Researcher: The target is a bacterial MBL fold metallo-hydrolase, with this sequence: MIIESLTVGFFETNCYILGKRETGDAAIIDPGDEEARILKRIEEQGLNPLCIINTHGHVDHIGATRSLAERLKNIKVYIHEADAQMLIGLETDALFFLKDGDSIAAGGLRFKIIHTPGHTPGGISLLINGHLFSGDSLFCGSIGRTDLPGGSTKQLLRGLKEKILTLPGKTIVHPGHGPASTIEDEKLSNPFLS

The starting design is a 79-residue minibinder: MSDKEQFEDMREQFLDLLERRIEYAEKRAKTPEQKKLLEKAKEKLKELKEVFEEYKGGDPDPSDLKELFYEVQSILLAI

A model of the two together, with the target as the first chain:
């Protein structure tokens, strides 16, 4: 499995491109900006993107979603329903709403959806083959801010402690911003969770 | 294209997203609470556009711009 990380845009958002080398099946996670750069990397890797998955509805994570969906044929766009209003104007037959516990497939790539609200009402984390794409719920040594309307510190901490920190310790955390870490590291050292 | 022009292109894209979301909320806000939040979002979007124009004129602190983007979108998600 290929995992590519592109830091994009003014907000320095991590866009992830996951792919299967054998088939070219691919998923794009949080294409926040720089759609031409994202498309170029997909082409260079010989990948065929089948879906876009948005971890939450903040503009720096969805900013290129519409333009990519218009350029890429037959692509499915996923977001949790509580944040879906941020994608108004996307064709309704291409937009699919996620809930806690859903599984989605991009060809041979299979994601488990974990609803981790608190940074936004619709924040999700994506689990695949020992890799967690946490969006802005969990960062290396920090958590997403919860101080704005629609945020909830209690909700985020509960979701992280009950659903995320219970994952195998060797699970690699790929956040929406900043460097990767592991569940084990975050359990031991994250000042918001330890 | 200059760094300033790249900056403007990236940020204008985000403003378009927020404006489309406000148009949607204008058609659907029904309760006094929703309407109050909508007016607050519009006020913050106006402030955001003013700060964004200051960036076009110089090198302002990006923290202020990021905070305003976070405020507008969070209010909209609360509607």
């Amino acid at each position: 499995m290929i995992i590519e990380s592109l830091t994009v845009g003014f907000f320095e958002t991590n866009c992830y491109i996951l792919g299967k080398r054998e088939t070219g099946d691919a998923a794009i996670i949080d294409p926040g900006d720089e759609e031409a750069r994202i498309l170029k990397r997909i082409e260079e890797q010989g990948l065929n993107p089948l879906c876009i998955i948005n971890t939450h509805g903040h503009v720096d994570h969805i900013g290129a979603t519409r333009s990519l969906a218009e350029r890429l044929k037959n692509i499915k766009v996923y977001i949790h329903e509580a944040d879906a209003q941020m994608l108004i104007g996307l064709e309704t037959d291409a937009l699919f709403f996620l809930k806690d516990g859903d599984s989605i497939a991009a060809g041979g790539l299979r994601f488990k959806i974990i609803h981790t609200p608190g940074h936004t009402p619709g924040g999700i984390s994506l689990l695949i083959n020992g890799h967690l794409f946490s969006g802005d719920s969990l960062f290396c040594g920090s958590i997403g801010r919860t101080d704005l309307p629609g945020g909830s510190t209690k909700q985020l901490l509960r979701g992280l402690k009950e659903k995320i920190l219970t994952l195998p310790g060797k699970t690699i955390v790929h956040p929406g911003h900043g460097p990767a870490s592991t569940i084990e590291d975050e359990k031991l050292s994250n000042p918001f969770l330890s | 294209m200059s760094d300033k022009e790249q900056f403007e292109d990236m940020r204008e894209q985000f403003l378009d997203l927020l404006e489309r979301r406000i148009e949607y909320a204008e058609k659907r806000a029904k309760t006094p609470e929703q309407k109050k939040l909508l007016e607050k979002a519009k006020e913050k979007l106006k402030e955001l556009k003013e700060v964004f124009e200051e960036y076009k004129g110089g090198d302002p602190d990006p923290s202020d711009l990021k905070e305003l983007f976070y405020e507008v979108q969070s209010i909209l998600l609360a509607i």

How does it sit?

Modeller: All structures and binding effects here are computed predictions, with no laboratory measurement behind them. The binder lays helices 1 and 3 against the target. Its F7, M10, F14, K66, F69 and Y70 gather around the target's F10 and F11 loop. Binder L17 and L18 meet target V59, while R21, Y24 and L77 reach the stretch from target D83 to I88. Binder E67 forms a salt bridge with target R145.

Researcher: Binder Y24, on helix 1, rests against target I88. What does Y24S do?

Modeller: The mutant is a poorer predicted binder. Serine keeps no lasting contact with the target, probably because it is too short to cover the hydrophobic side chain of I88.

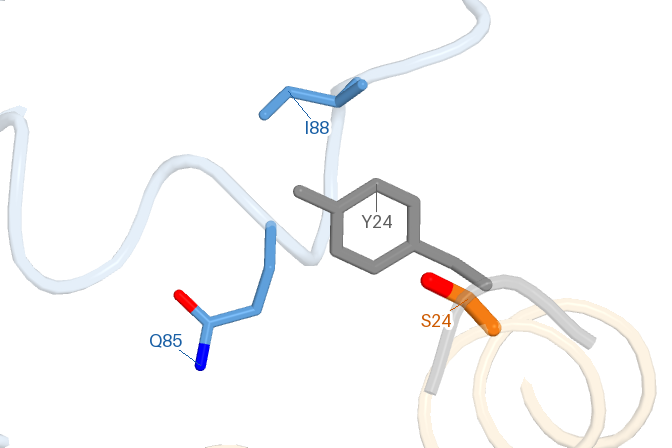
Y24S near target Q85 and I88, with the old side chain gray, the new one orange and target residues blue. Here and below, any dashes link polar atoms that lie close in one sampled model; a bond that most other predictions lack is treated as absent in the text.

Researcher: L76, on helix 3, only grazes target Q85. What about L76S?

Modeller: The calculation strongly disfavors it. Serine makes no stable target contact, but so small a change at the interface hardly explains the result. Leucine may support the binder's own helical packing.

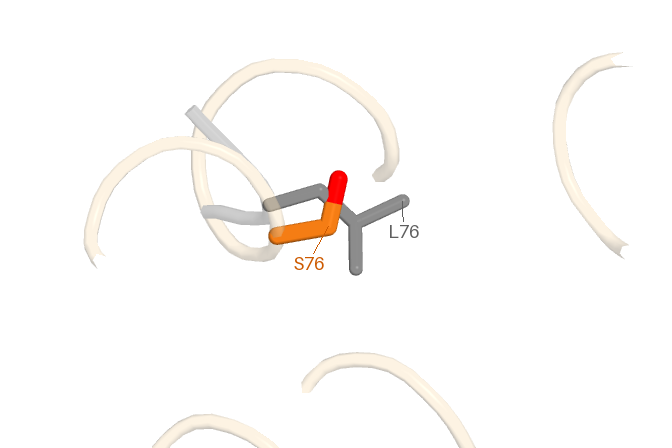
L76S, with the old binder laid onto the new pose and no target residue near enough to draw.

Researcher: Binder F7 lies against target F10, and I75 against target P149. How does F7M/I75V fare?

Modeller: It is a predicted loss. Both new side chains keep the same partners. Giving up an aromatic ring and shortening the isoleucine may loosen the fit, though their effects can't be separated.

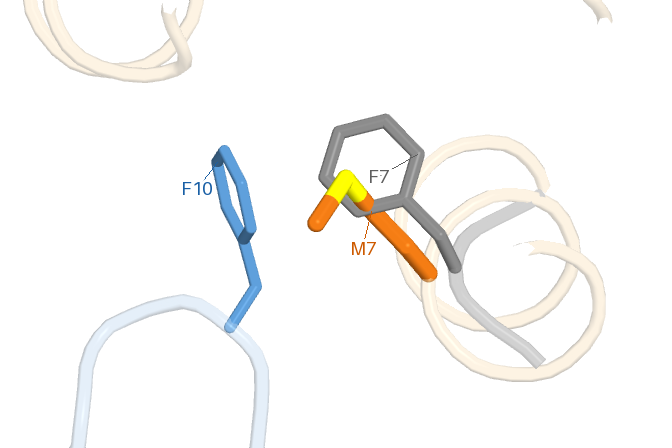
F7M beside target F10.

Researcher: Y24L/K66F changes the tyrosine on target I88 and a helix 3 lysine lying along target F10 and F11. What happens?

Modeller: This pair is disfavored too. Binder L24 only brushes target Q85 and I88, while F66 still meets both phenylalanines. Binder L18 also loses target V59. Either mutation could be responsible.

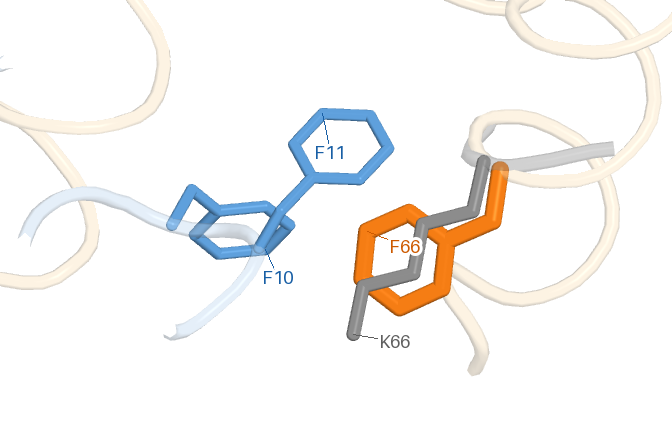
K66F with target F10 and F11.

Researcher: And K66Y alone, against those same phenylalanines?

Modeller: A large predicted loss. Tyrosine touches both rings and hydrogen bonds to the backbone of target F10, while binder M10 shifts off target G9 and D33. A rigid ring may suit this spot less than lysine, which has a flexible hydrocarbon stem and a charged tip.

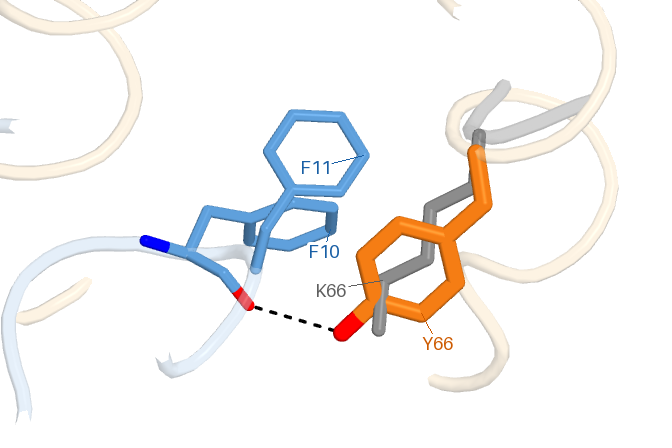
K66Y with target F10 and F11.

Researcher: Y24M offers target I88 a methionine in place of the tyrosine. How does that compare?

Modeller: It makes a poorer predicted binder, even though methionine reaches target I88 and G89. With serine also disfavored, I infer that tyrosine's broad ring fits this edge better. The starting design remains the best design so far.

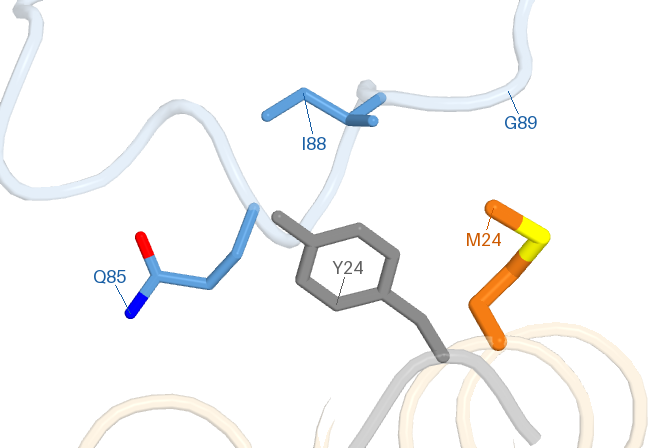
Y24M near target Q85, I88 and G89.

Researcher: Binder R21, on helix 1, leans on target Q85 and M86. What does R21K give?

Modeller: Predicted binding falls sharply. Lysine keeps the charge and both partners, and adds a hydrogen bond to the Q85 backbone, so the contacts don't account for it. Arginine's longer reach and flat guanidinium group may matter.

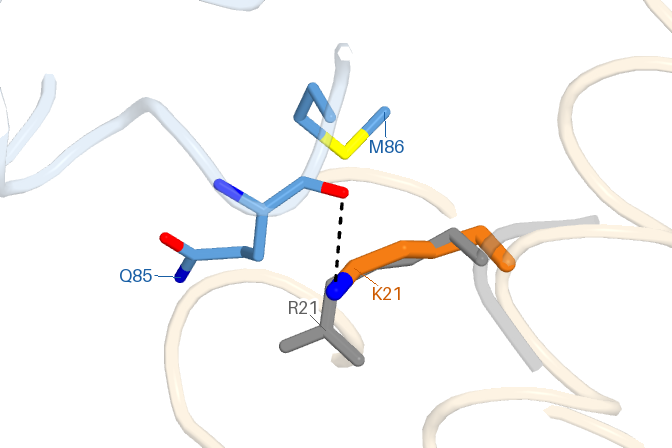
R21K beside target Q85 and M86.

Researcher: R11, on the same helix, touches target F10. What about R11T?

Modeller: The calculation disfavors it. Threonine scarcely reaches that ring, and binder L65 loses it too. A short, beta-branched residue probably covers less surface and may suit the helix less well.

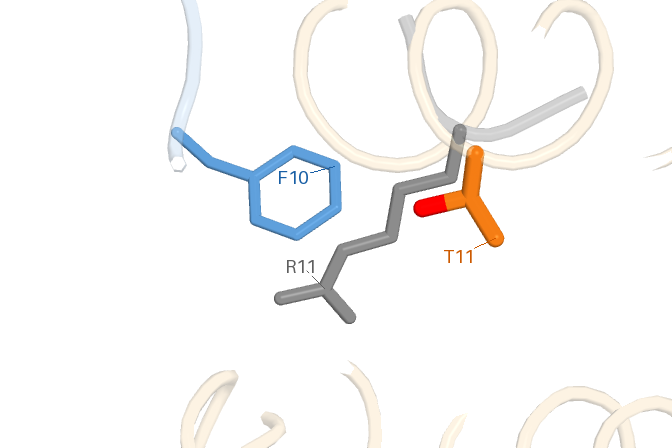
R11T beside target F10.

Researcher: Binder Q13 skims target D33, G63 and A64, and Y70 sits against target F11. How does Q13T/Y70D come out?

Modeller: Essentially unchanged in the prediction, and it isn't carried forward. Binder T13 settles on target G63. Binder D70 leaves F11 for target L148 and a salt bridge with target R145. The new charge pairing may offset the lost aromatic packing.

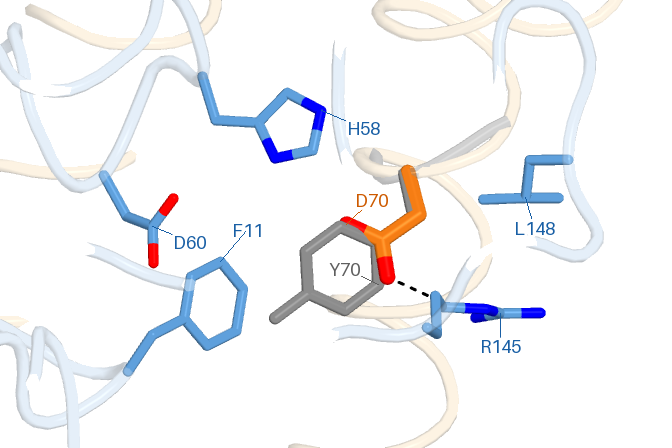
Y70D among target F11, H58, D60, R145 and L148.

Researcher: L77, near the end of helix 3, sits among target D83, M86 and T120. What does L77F do?

Modeller: The mutant is a better predicted binder and becomes the best design so far. Phenylalanine keeps those neighbours and also reaches target G57 and P121. Its larger ring seems to fill a recess that leucine only partly occupies.

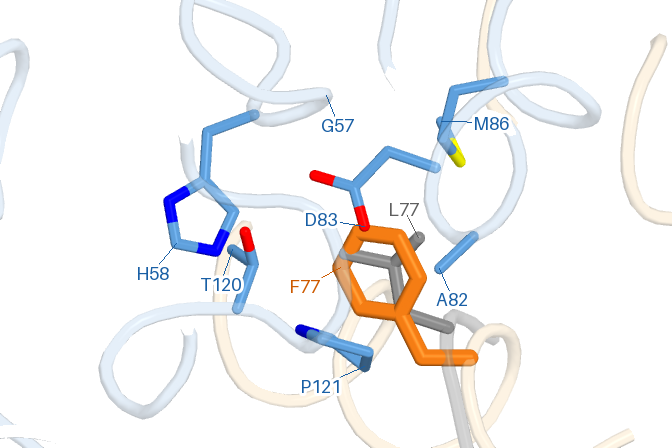
L77F among target G57, H58, A82, D83, M86, T120 and P121.

Researcher: In that design, binder M10 contacts target F10 and F11, and F69 contacts target F11 and V59. What about M10W/F69V?

Modeller: It is heavily disfavored, and the prediction finds no reliable placement for the binder, so there are no new contacts to interpret. Tryptophan might crowd the loop, or valine might leave a gap beside it.

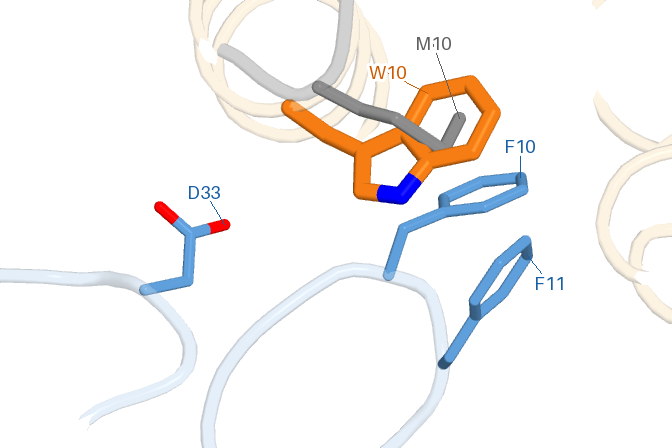
M10W with target F10, F11 and D33.

Researcher: Binder F77 now spans target G57, D83, M86, T120 and P121. What happens with F77V?

Modeller: The predicted loss is large. Valine retains target M86 and P121, and its backbone hydrogen bonds to target Q85, but it loses G57, D83 and T120. Together with the leucine comparison, this suggests the recess needs a bulky side chain. Phenylalanine stays.

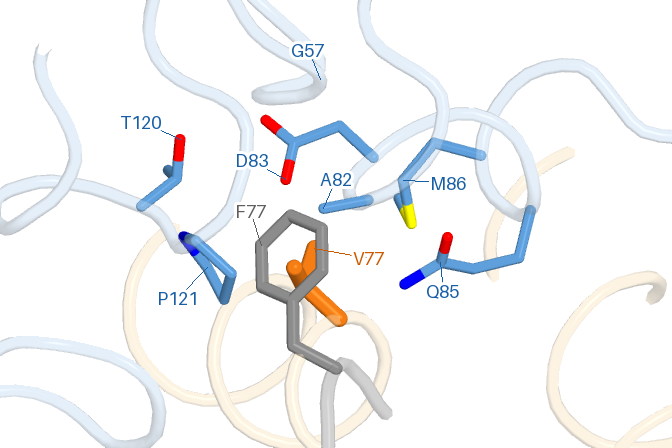
F77V among target G57, A82, D83, Q85, M86, T120 and P121.

Researcher: Binder Q6 touches target G9 and F10 and hydrogen bonds to target E34, while P62, on helix 3, meets target F10. How does Q6R/P62L fare?

Modeller: The calculation favors it, so the best design so far now carries both mutations along with L77F. Binder R6 stays on F10 and forms a salt bridge with E34, and L62 covers both target F10 and F11. Charge pairing and wider hydrophobic cover are each plausible reasons, but neither is isolated.

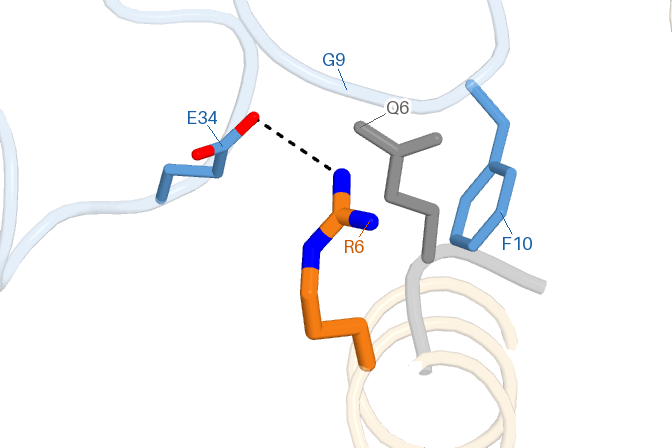
Q6R near target G9, F10 and E34.

Researcher: Binder L18, on helix 1, rests on target V59. What does L18E do to that design?

Modeller: It gives a much poorer predicted binder. Glutamate hardly meets V59, and binder R21 loses its contacts with target Q85. Placing a charge against a hydrophobic side chain is probably costly.

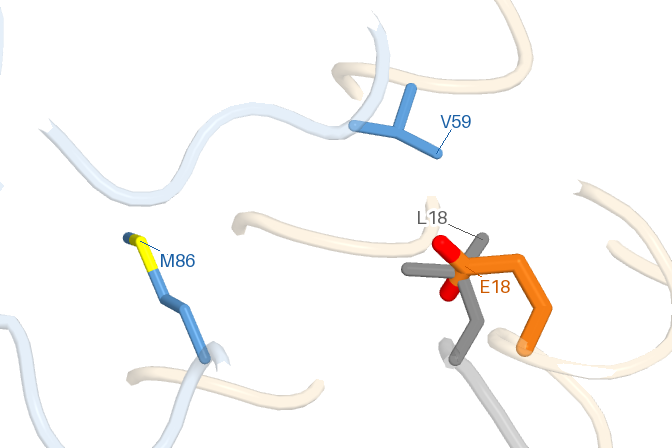
L18E near target V59 and M86.

Researcher: Binder Y24 now lies on target Q85 and I88, and E67 still pairs with target R145. What about Y24Q/E67L?

Modeller: That is a large predicted loss. Glutamine keeps only I88, and leucine just brushes target R145 and L148, with no salt bridge. Binder R21 again leaves Q85. Both the missing ring and the missing charge could contribute.

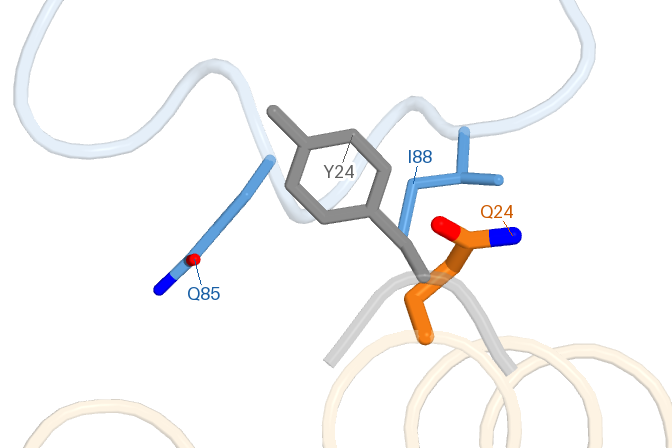
Y24Q near target Q85 and I88.

Researcher: A78, at the end of helix 3, has no persistent target contact at this stage. What does A78Q change?

Modeller: The prediction is about level, and alanine is kept. Glutamine makes only glancing contact with target P149, so this position probably lies at the margin of the interface.

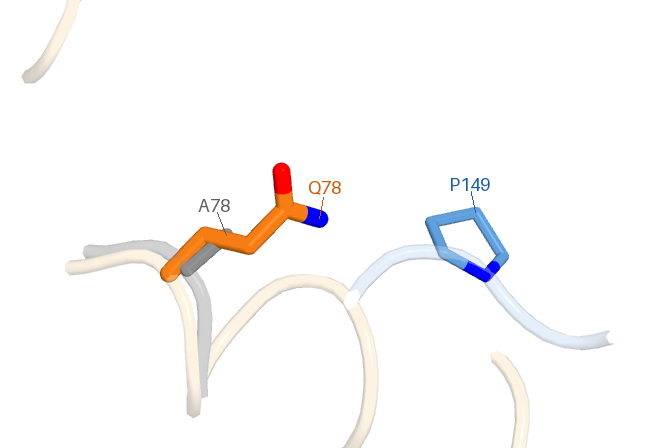
A78Q beside target P149.

Researcher: Binder F14, on helix 1, nestles among target F11, V59, D60 and G63. How does F14W do?

Modeller: It is strongly disfavored by the calculation. Tryptophan keeps those partners and adds hydrogen bonds to the backbone of target G32 and V59, but binder K66 loses a salt bridge it has by now formed with target D60. The larger ring may disturb an already snug fit.

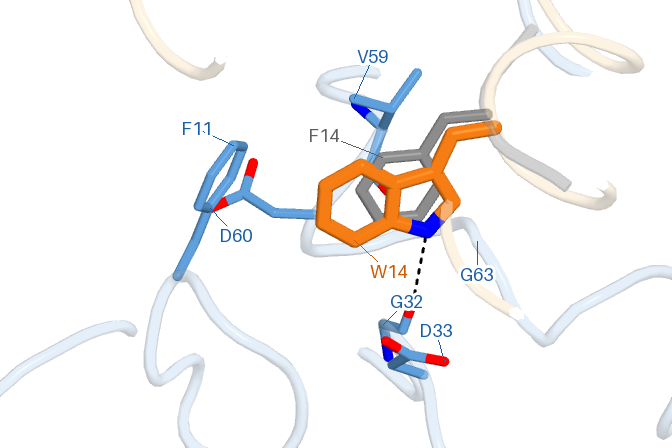
F14W among target F11, G32, D33, V59, D60 and G63.

Researcher: Which design comes out best overall?

Modeller: The one carrying Q6R/P62L/L77F. It is a far better predicted binder than the start, and its modelled interface is confident. Its sequence is: MSDKERFEDMREQFLDLLERRIEYAEKRAKTPEQKKLLEKAKEKLKELKEVFEEYKGGDPDLSDLKELFYEVQSILFAI

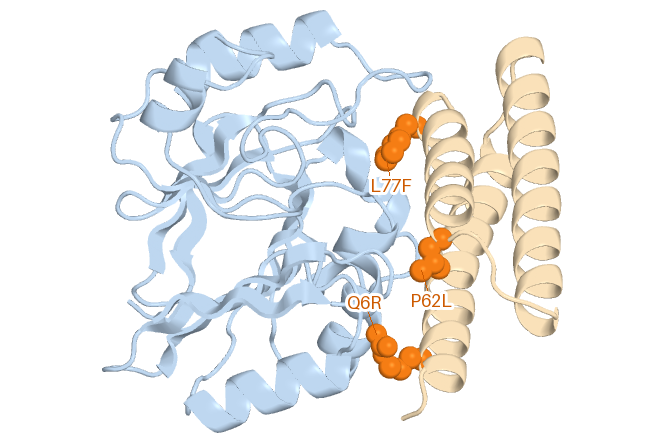
The whole final complex, with the target pale blue, the binder pale orange and side chains that differ from the start as orange spheres.

Researcher: So what does this target want from a binder?

Modeller: The predictions favor hydrophobic side chains sized to each site. Phenylalanine suits binder position 77, in the recess by target M86, T120 and P121, and position 14, between target F11 and V59. Leucine suits position 18 against V59. Binder F7, M10, L62 and F69 enclose the target's F10 and F11 loop, though the evidence for those comes from paired mutations. Toward target Q85 and I88, the preference is for arginine at 21 and tyrosine at 24.

Around that packing, the favored design pairs opposite charges: binder R6 with target E34, K66 with target D60, and E67 with target R145. It also keeps binder R11 and L76, despite their modest contacts.

The predictions argue against shrinking positions 11, 24, 76 or 77, putting glutamate at 18, or swapping arginine for lysine at 21. They also disfavor tryptophan at 14 and tyrosine at 66, where added hydrogen bonds still come with poorer predicted binding.